Researcher: The surface this nanobody covers is a helical face and the strand beside it, on a plasmid stabilization protein from Alphaproteobacteria.

The target is: MQTVELSAKALKQLRSLPLVDRDVLLNKLQTFAQTGRGDVKKLKGSHFFRLRHGDWRAVFDRKDNVLFVLDIAHRRDIYK

The starting binder is: QVQLVESGGGLVQPGRSLRLSCAASGYIIEPDEMAWYRQAPGKQRELVASILTYGITAYADSVKGRFTISRDNGKNTVYLQMNSLKPEDTAVYYCNVDDDGYWGQGTQVTVSS

The predicted pose of the binder on its target:
């Protein structure tokens, strides 16, 4: 069972999301950490994963029972 | 009226621990995010740790692994357990709710020999 943690960067990014999307994204991250269910893909050529909610993406790493979110952005801005 | 009351600060030797508490009142709806910030003299206020819904947390790199943020379910109270304190942790510590503009008086933490 994994816990969810955000980087300081990801927290700042999360605060800029509309409130509804913020809550849903956090819920989806927690659900994936607890159950393994969600719209998640492994990013090609890396150890990172991407969770999708609408136009929003969360990029995270998984290690030591922690789902560590590095980046949250709009799909047009992610991977830059 | 919204009020934030920080407590638990003090003067301690390096390597020791302190536990900070903050009671937030005057909120009609339970806050989504509670956080600790700190400000040293002549520096900008900086995030130390945040706790969000579902127990999701964030930490500044400088405190990760040494500090632990927690909150009481059903209460508007947030805590900061500060272990392995360093002189660099010396600051006034403030709590904040939902990243808004309300600040309490803070609690002084001084880490010195």
């Amino acid at each position: 069972m994994q816990t969810v943690e955000l980087s300081a960067k990801a927290l700042k990014q999360l605060r800029s999301l509309p409130l509804v999307d913020r809550d849903v994204l956090l819920n989806k991250l927690q659900t994936f950490a607890q159950t393994g269910r969600g719209d998640v893909k492994k990013l090609k050529g890396s150890h990172f994963f991407r969770l999708r909610h609408g136009d929003w993406r969360a990029v995270f790493d998984r290690k030591d029972n922690v789902l560590f979110v590095l980046d949250i952005a709009h799909r047009r801005d992610i991977y830059k | 009226q919204v009020q934030l009351v920080e407590s638990g600060g003090g003067l301690v030797q390096p390597g020791r621990s302190l536990r900070l508490s903050c009671a937030a009142s005057g909120y009609i709806i339970e806050p989504d995010e509670m956080a600790w910030y700190r400000q040293a003299p002549g520096k900008q206020r900086e995030l130390v740790a945040s706790i969000l819904t579902y127990g999701i947390t964030a930490y500044a790199d400088s405190v990760k692994g040494r500090f632990t943020i927690s909150r009481d379910n059903g209460k508007n109270t947030v805590y900061l357990q500060m272990n392995s304190l360093k002189p660099e942790d010396t600051a006034v510590y403030y709590c904040n709710v939902d990243d808004d503009g309300y600040w309490g008086q803070g609690t002084q933490v001084t880490v010195s020999s």

How do they meet?

Modeller: Every structure and change in binding here is computed, not measured. Numbering runs sequentially along each chain, without an antibody scheme. The binder's CDR2 lies along the target's V4 to L6 strand and over its L11 and L26. Binder E33 and D99 form salt bridges with target R15, and binder Y37 hydrogen-bonds to it. Each round edits the reference, meaning the best design so far.

Researcher: The first round is Y54→V. The binder's Y54, in CDR2, hydrogen-bonds to target D23 and rests against L26, N27 and Q30 on a helix. Would valine make the binder better?

Modeller: Probably not; it looks far worse, and no reliable binding pose emerges. Valine presumably lacks both the reach to cover that helix and a donor for D23.

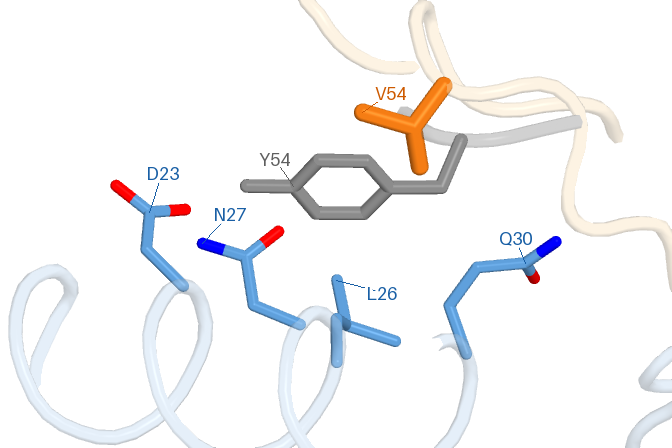
Y54→V near target D23, L26, N27 and Q30, with the old side chain gray, the new one orange and target residues blue. The close-ups each come from a single predicted structure, whose polar contacts are dashed; the text counts only contacts that most of the models share.

Researcher: Where does Y54→S land relative to the reference, with the same tyrosine contacts at stake?

Modeller: Far below it in predicted binding, and the binder cannot be placed with confidence. Serine has a hydroxyl, but probably holds it too near the backbone to stand in for tyrosine's.

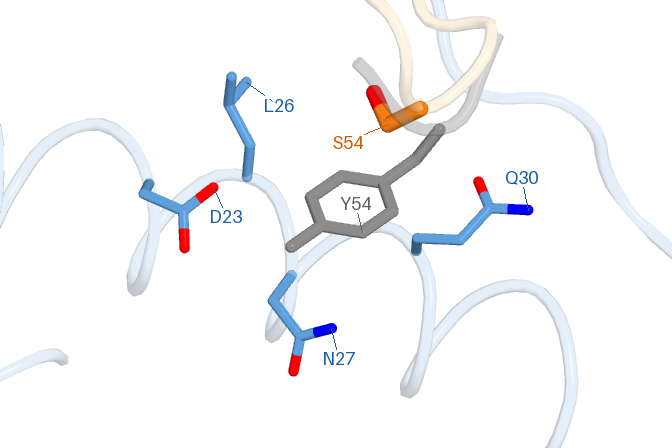
Y54→S laid onto the earlier pose, near target D23, L26, N27 and Q30.

Researcher: I'm deciding whether to order Y54→L, which puts leucine in place of the ring against target L26. Is it predicted to bind better or worse?

Modeller: Much worse, again without a dependable pose. Leucine is hydrophobic, but it offers neither a flat face nor a hydrogen bond, which may explain the loss.

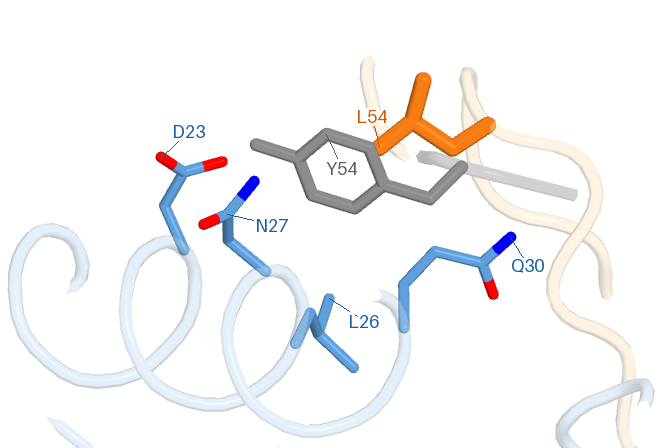
Y54→L laid onto the earlier pose, near target D23, L26, N27 and Q30.

Researcher: The binder's T57, also in CDR2, makes a backbone hydrogen bond with the backbone of target L6. Could T57→L boost predicted affinity?

Modeller: Yes, it likely does, and this becomes the reference. L57 pairs with the backbone of target V4 as well as L6. Any gain there comes through the main chain, so leucine may help indirectly, by settling CDR2 along the target's strand.

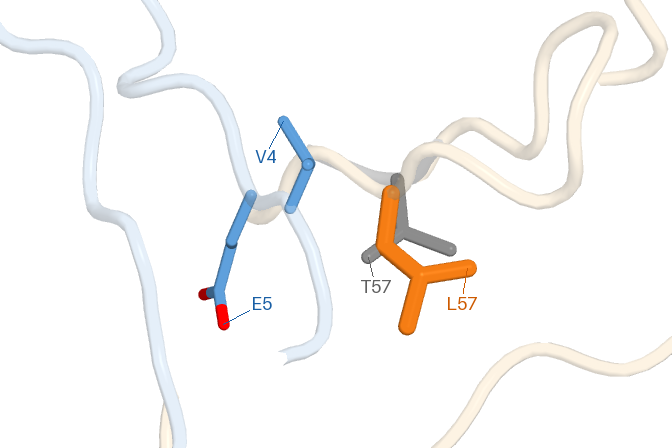
T57→L beside target V4 and E5.

Researcher: In this reference, Y54 lies against target D23 as well as bonding to it, and still covers L26, N27 and Q30. Would Y54→R make the binder better?

Modeller: Probably not; it looks far worse. R54 forms a salt bridge with D23, touches N27 and Q30, and hydrogen-bonds to Q30 through backbone. Binder L47 also meets target A8. However, both position 54 and binder L52 lose target L26, and the charge pair apparently cannot repay that hydrophobic packing.

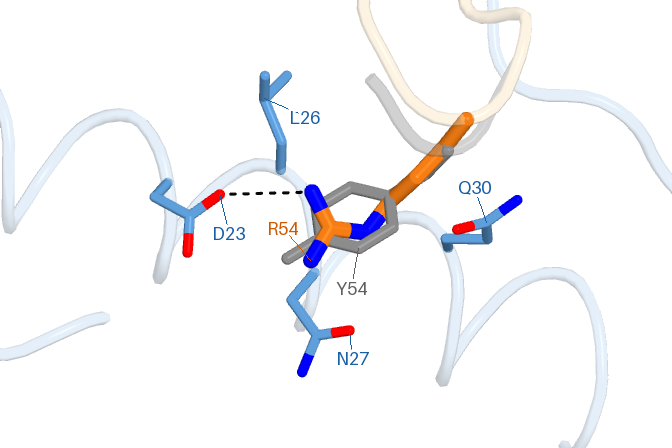
Y54→R near target D23, L26, N27 and Q30.

Researcher: The binder's I56, in CDR2, nestles against target V4, L6 and L26. Where does I56→F land relative to the reference?

Modeller: Below it, by prediction. F56 keeps those partners and reaches L29 and Q30. But binder Y54 gives up D23 and bonds to N27 instead, while binder L52 loses L26. The larger ring seems to displace its neighbours.

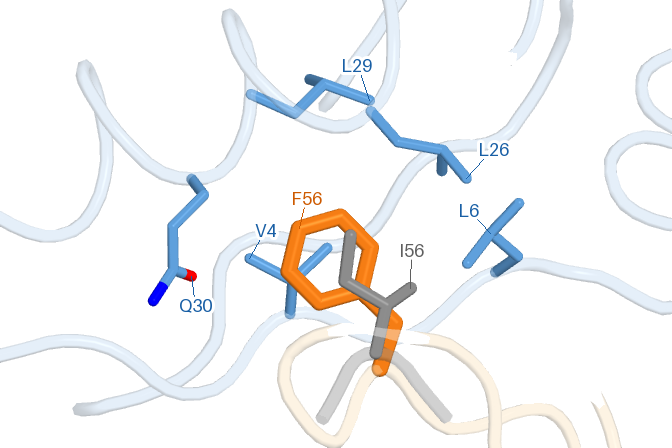
I56→F among target V4, L6, L26, L29 and Q30.

Researcher: Suppose I order Y54→T, replacing the tyrosine that spans target D23 to Q30. Should I expect better or worse binding?

Modeller: Far worse, and the prediction settles on no convincing pose. Threonine combines valine's branching with serine's hydroxyl, and probably shares their lack of reach.

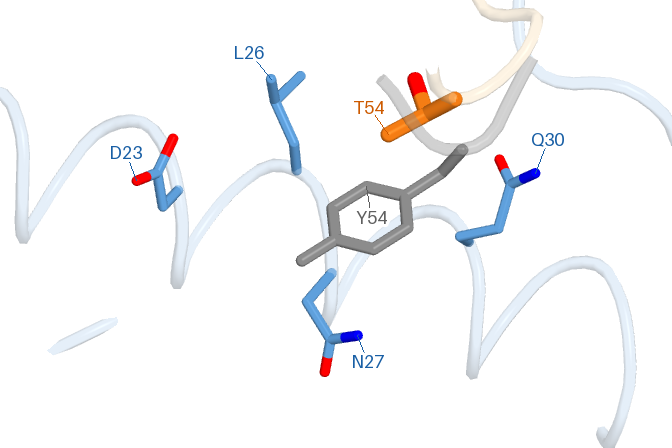
Y54→T near target D23, L26, N27 and Q30.

Researcher: Could Y54→P, at that same contact with the target's helix, boost predicted affinity?

Modeller: No, it likely reduces it sharply. P54 touches L26 and Q30 but leaves D23 and N27. Elsewhere, binder L57 meets target T3 and binder K64 meets target F68, apparently without compensating. Proline cannot donate a hydrogen bond and may also constrain the loop.

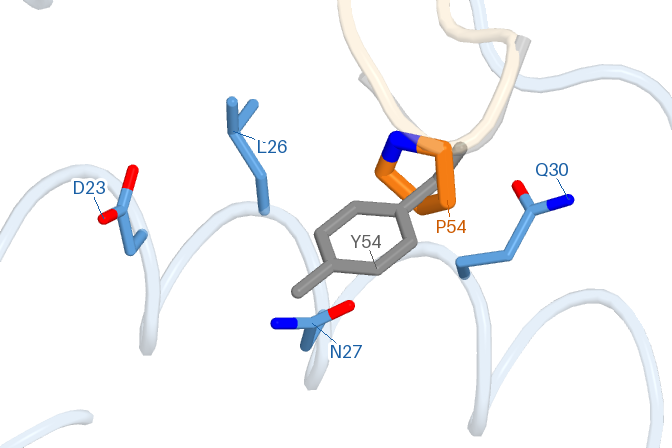
Y54→P near target D23, L26, N27 and Q30.

Researcher: Would Y54→Q make the binder better, with an amide replacing the group that bonds to target D23?

Modeller: Probably not; it looks far worse. Q54 only grazes L26, N27 and Q30, and the D23 bond is gone. A flexible polar chain seems a poor substitute for a broad, rigid ring.

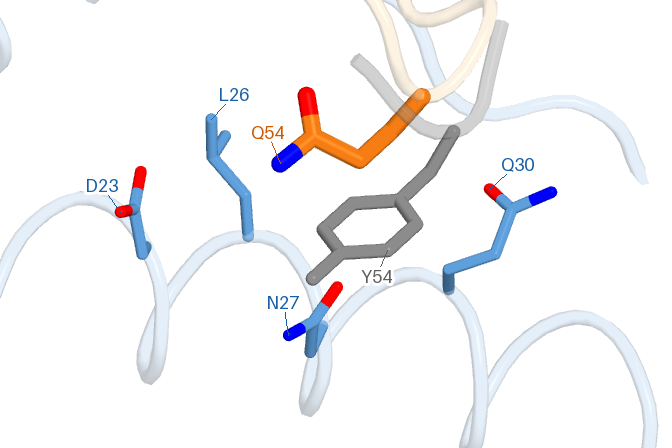
Y54→Q near target D23, L26, N27 and Q30.

Researcher: The binder's A58, in CDR2, touches target L6 and L11. Where does A58→F land relative to the reference?

Modeller: Above it in predicted binding, so the reference now carries T57→L + A58→F. F58 lies against target S7, A8 and L11, where the strand leads into a helix. Binder L52 gains target L6 and binder L57 gains E5, though binder L47 loses L11. The ring probably covers surface that alanine leaves open.

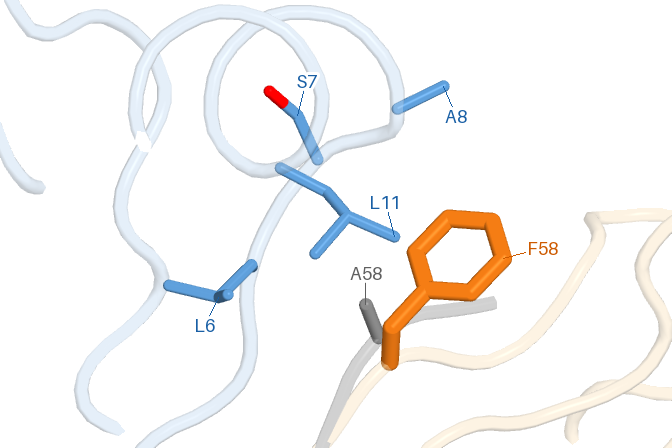
A58→F beside target L6, S7, A8 and L11.

Researcher: I'm weighing an order for F58→Q, which swaps out that ring over target S7, A8 and L11. Is the prediction better or worse?

Modeller: Much worse, with no trustworthy pose. Since even alanine gives a bound model here, lost bulk is unlikely to be the whole reason. An amide may be unwelcome against this largely nonpolar patch.

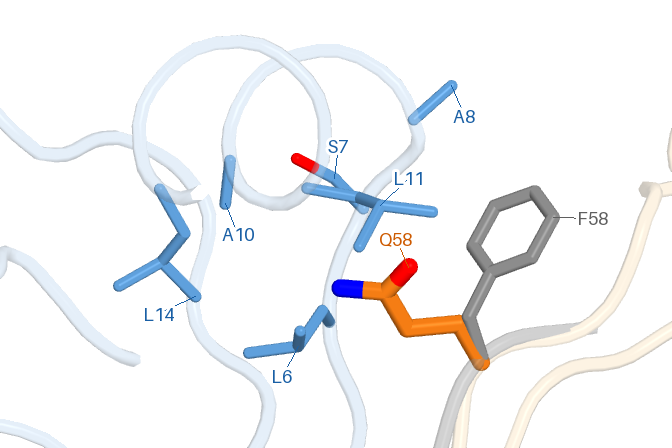
F58→Q laid onto the earlier pose, near target L6, S7, A8, A10, L11 and L14.

Researcher: The binder's L52, in CDR2, currently contacts target L6 and L11. Could L52→F boost predicted affinity?

Modeller: Yes, it likely does, and the edit is carried forward. F52 keeps both leucines and extends to L14, R22 and L26. It appears to fill a hydrophobic hollow between the helices more completely than leucine does.

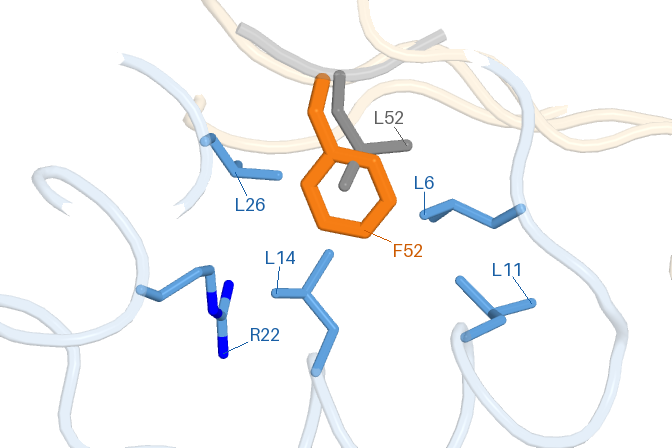
L52→F among target L6, L11, L14, R22 and L26.

Researcher: Would F52→R make the binder better, in that hollow of target leucines beside R22?

Modeller: Probably not; it looks far worse, and its placement on the target is uncertain. Arginine would presumably bury a positive charge among leucines, close to the target's own arginines.

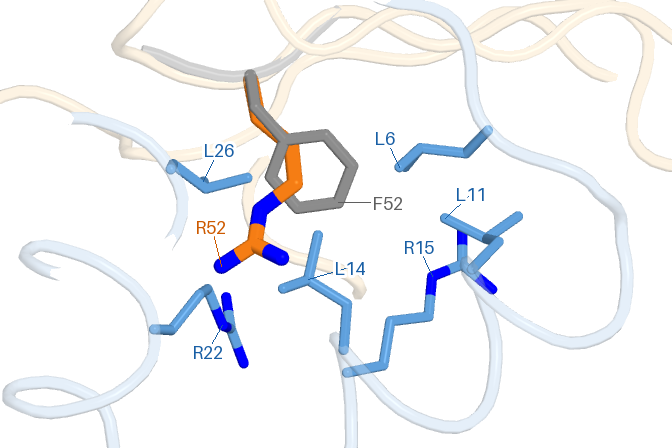
F52→R laid onto the earlier pose, near target L6, L11, L14, R15, R22 and L26.

Researcher: The binder's E33, in CDR1, forms a salt bridge with target R15. Where does E33→L land relative to the reference?

Modeller: Far below it, by prediction. L33 makes no lasting contact with the target, and binder D99, in CDR3, stops packing against R15. The glutamate may help hold that arginine in place for its other partners.

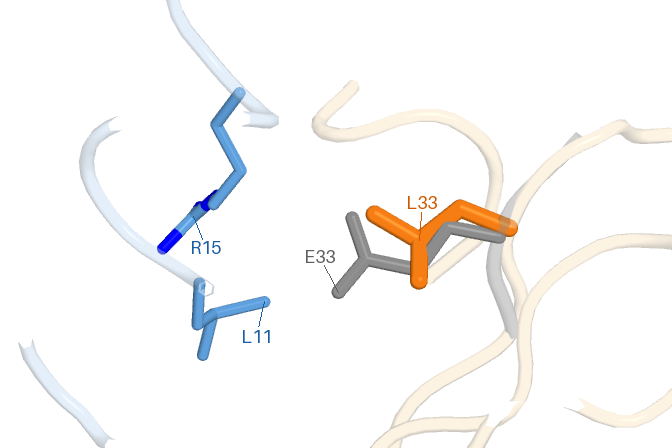
E33→L near target L11 and R15.

Researcher: I'm considering Y54→L on the current reference, where the tyrosine still bonds to target D23 and covers L26, N27 and Q30. Is predicted binding better or worse?

Modeller: Worse, though less drastically than on the starting design. L54 rests on L26 and N27 but misses D23 and Q30. The accumulated edits may hold the binder in place well enough to soften the loss.

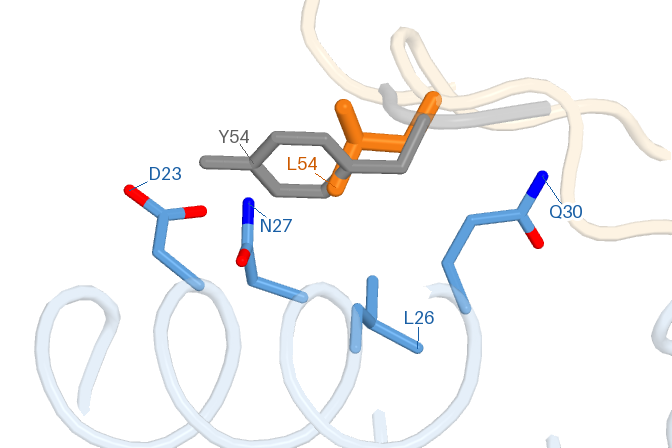
Y54→L near target D23, L26, N27 and Q30.

Researcher: Could E33→D boost predicted affinity, with a shorter acid replacing the glutamate paired with target R15?

Modeller: No, it likely reduces it greatly. D33 keeps the salt bridge, and binder K64 gains one with target E5. But binder D32 loses its bridge to R22, binder Y37 its hydrogen bond to R15, and binder F52 its contact with L26. Reaching R15 with a shorter chain may pull the surrounding interface out of position.

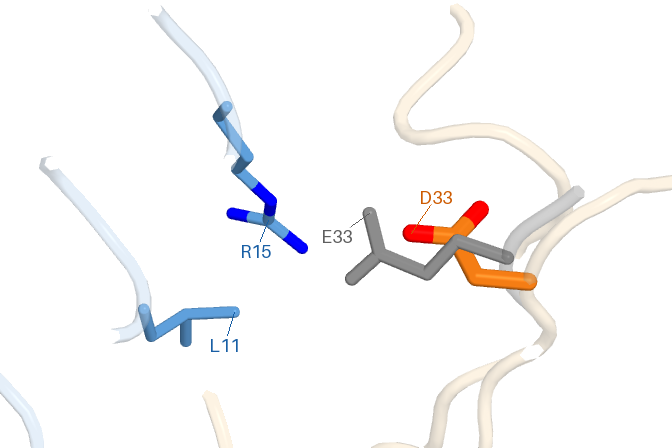
E33→D near target L11 and R15.

Researcher: Would I56→G make the binder better, removing the side chain that sits against target V4, L6 and L26?

Modeller: Probably not; it looks worse. G56 merely brushes those residues and Q30, while binder Y54 loses its D23 bond and its contact with Q30. Isoleucine seems both to fill this space and to support the tyrosine.

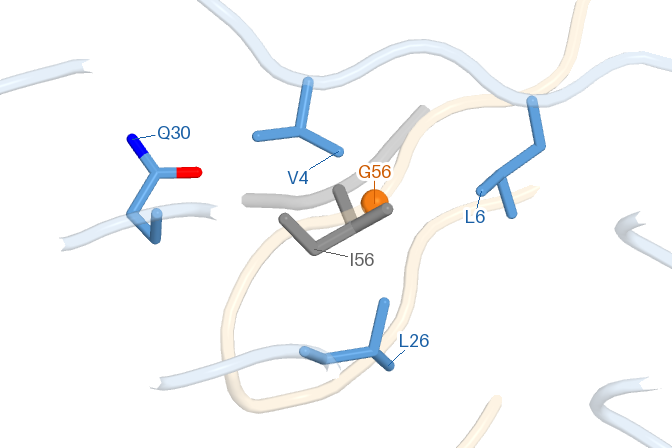
I56→G near target V4, L6, L26 and Q30.

Researcher: Which design comes out best overall?

Modeller: The one carrying L52→F + T57→L + A58→F. It is predicted to bind far better than the start, with a confidently modelled interface.

Its sequence is: QVQLVESGGGLVQPGRSLRLSCAASGYIIEPDEMAWYRQAPGKQRELVASIFTYGILFYADSVKGRFTISRDNGKNTVYLQMNSLKPEDTAVYYCNVDDDGYWGQGTQVTVSS

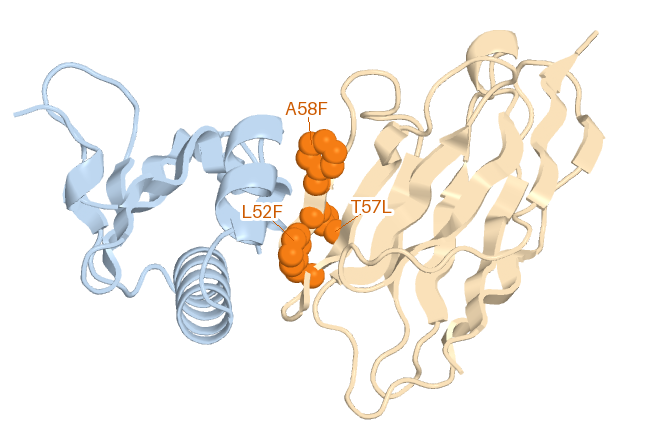
The final complex, with the target pale blue, the binder pale orange and side chains that differ from the start as orange spheres.

Researcher: What does this target want from a binder?

Modeller: The predictions favor a closely fitted, hydrophobic CDR2. That means phenylalanine at binder position 52 among the target's leucines, phenylalanine at 58 over its S7, A8 and L11, and a medium-sized isoleucine at 56. Leucine suits 57, where the backbone pairs with the target's strand. Position 54 favors tyrosine over every replacement tried, probably because it both covers L26 and bonds to D23.

Beside that core, the predictions favor acids facing the target's arginines: binder E33 and D99, helped by Y37, at R15, and binder D32 at R22, although it also sits near the like-charged D23. Of these, only E33 is tested by an edit, and both its charge and its length appear to matter.

They argue against arginine at 52, glutamine at 58, and either a ring or glycine at 56. They also warn against judging an edit by its new contacts alone, since a salt bridge or extra packing can come at the cost of a neighbour's fit.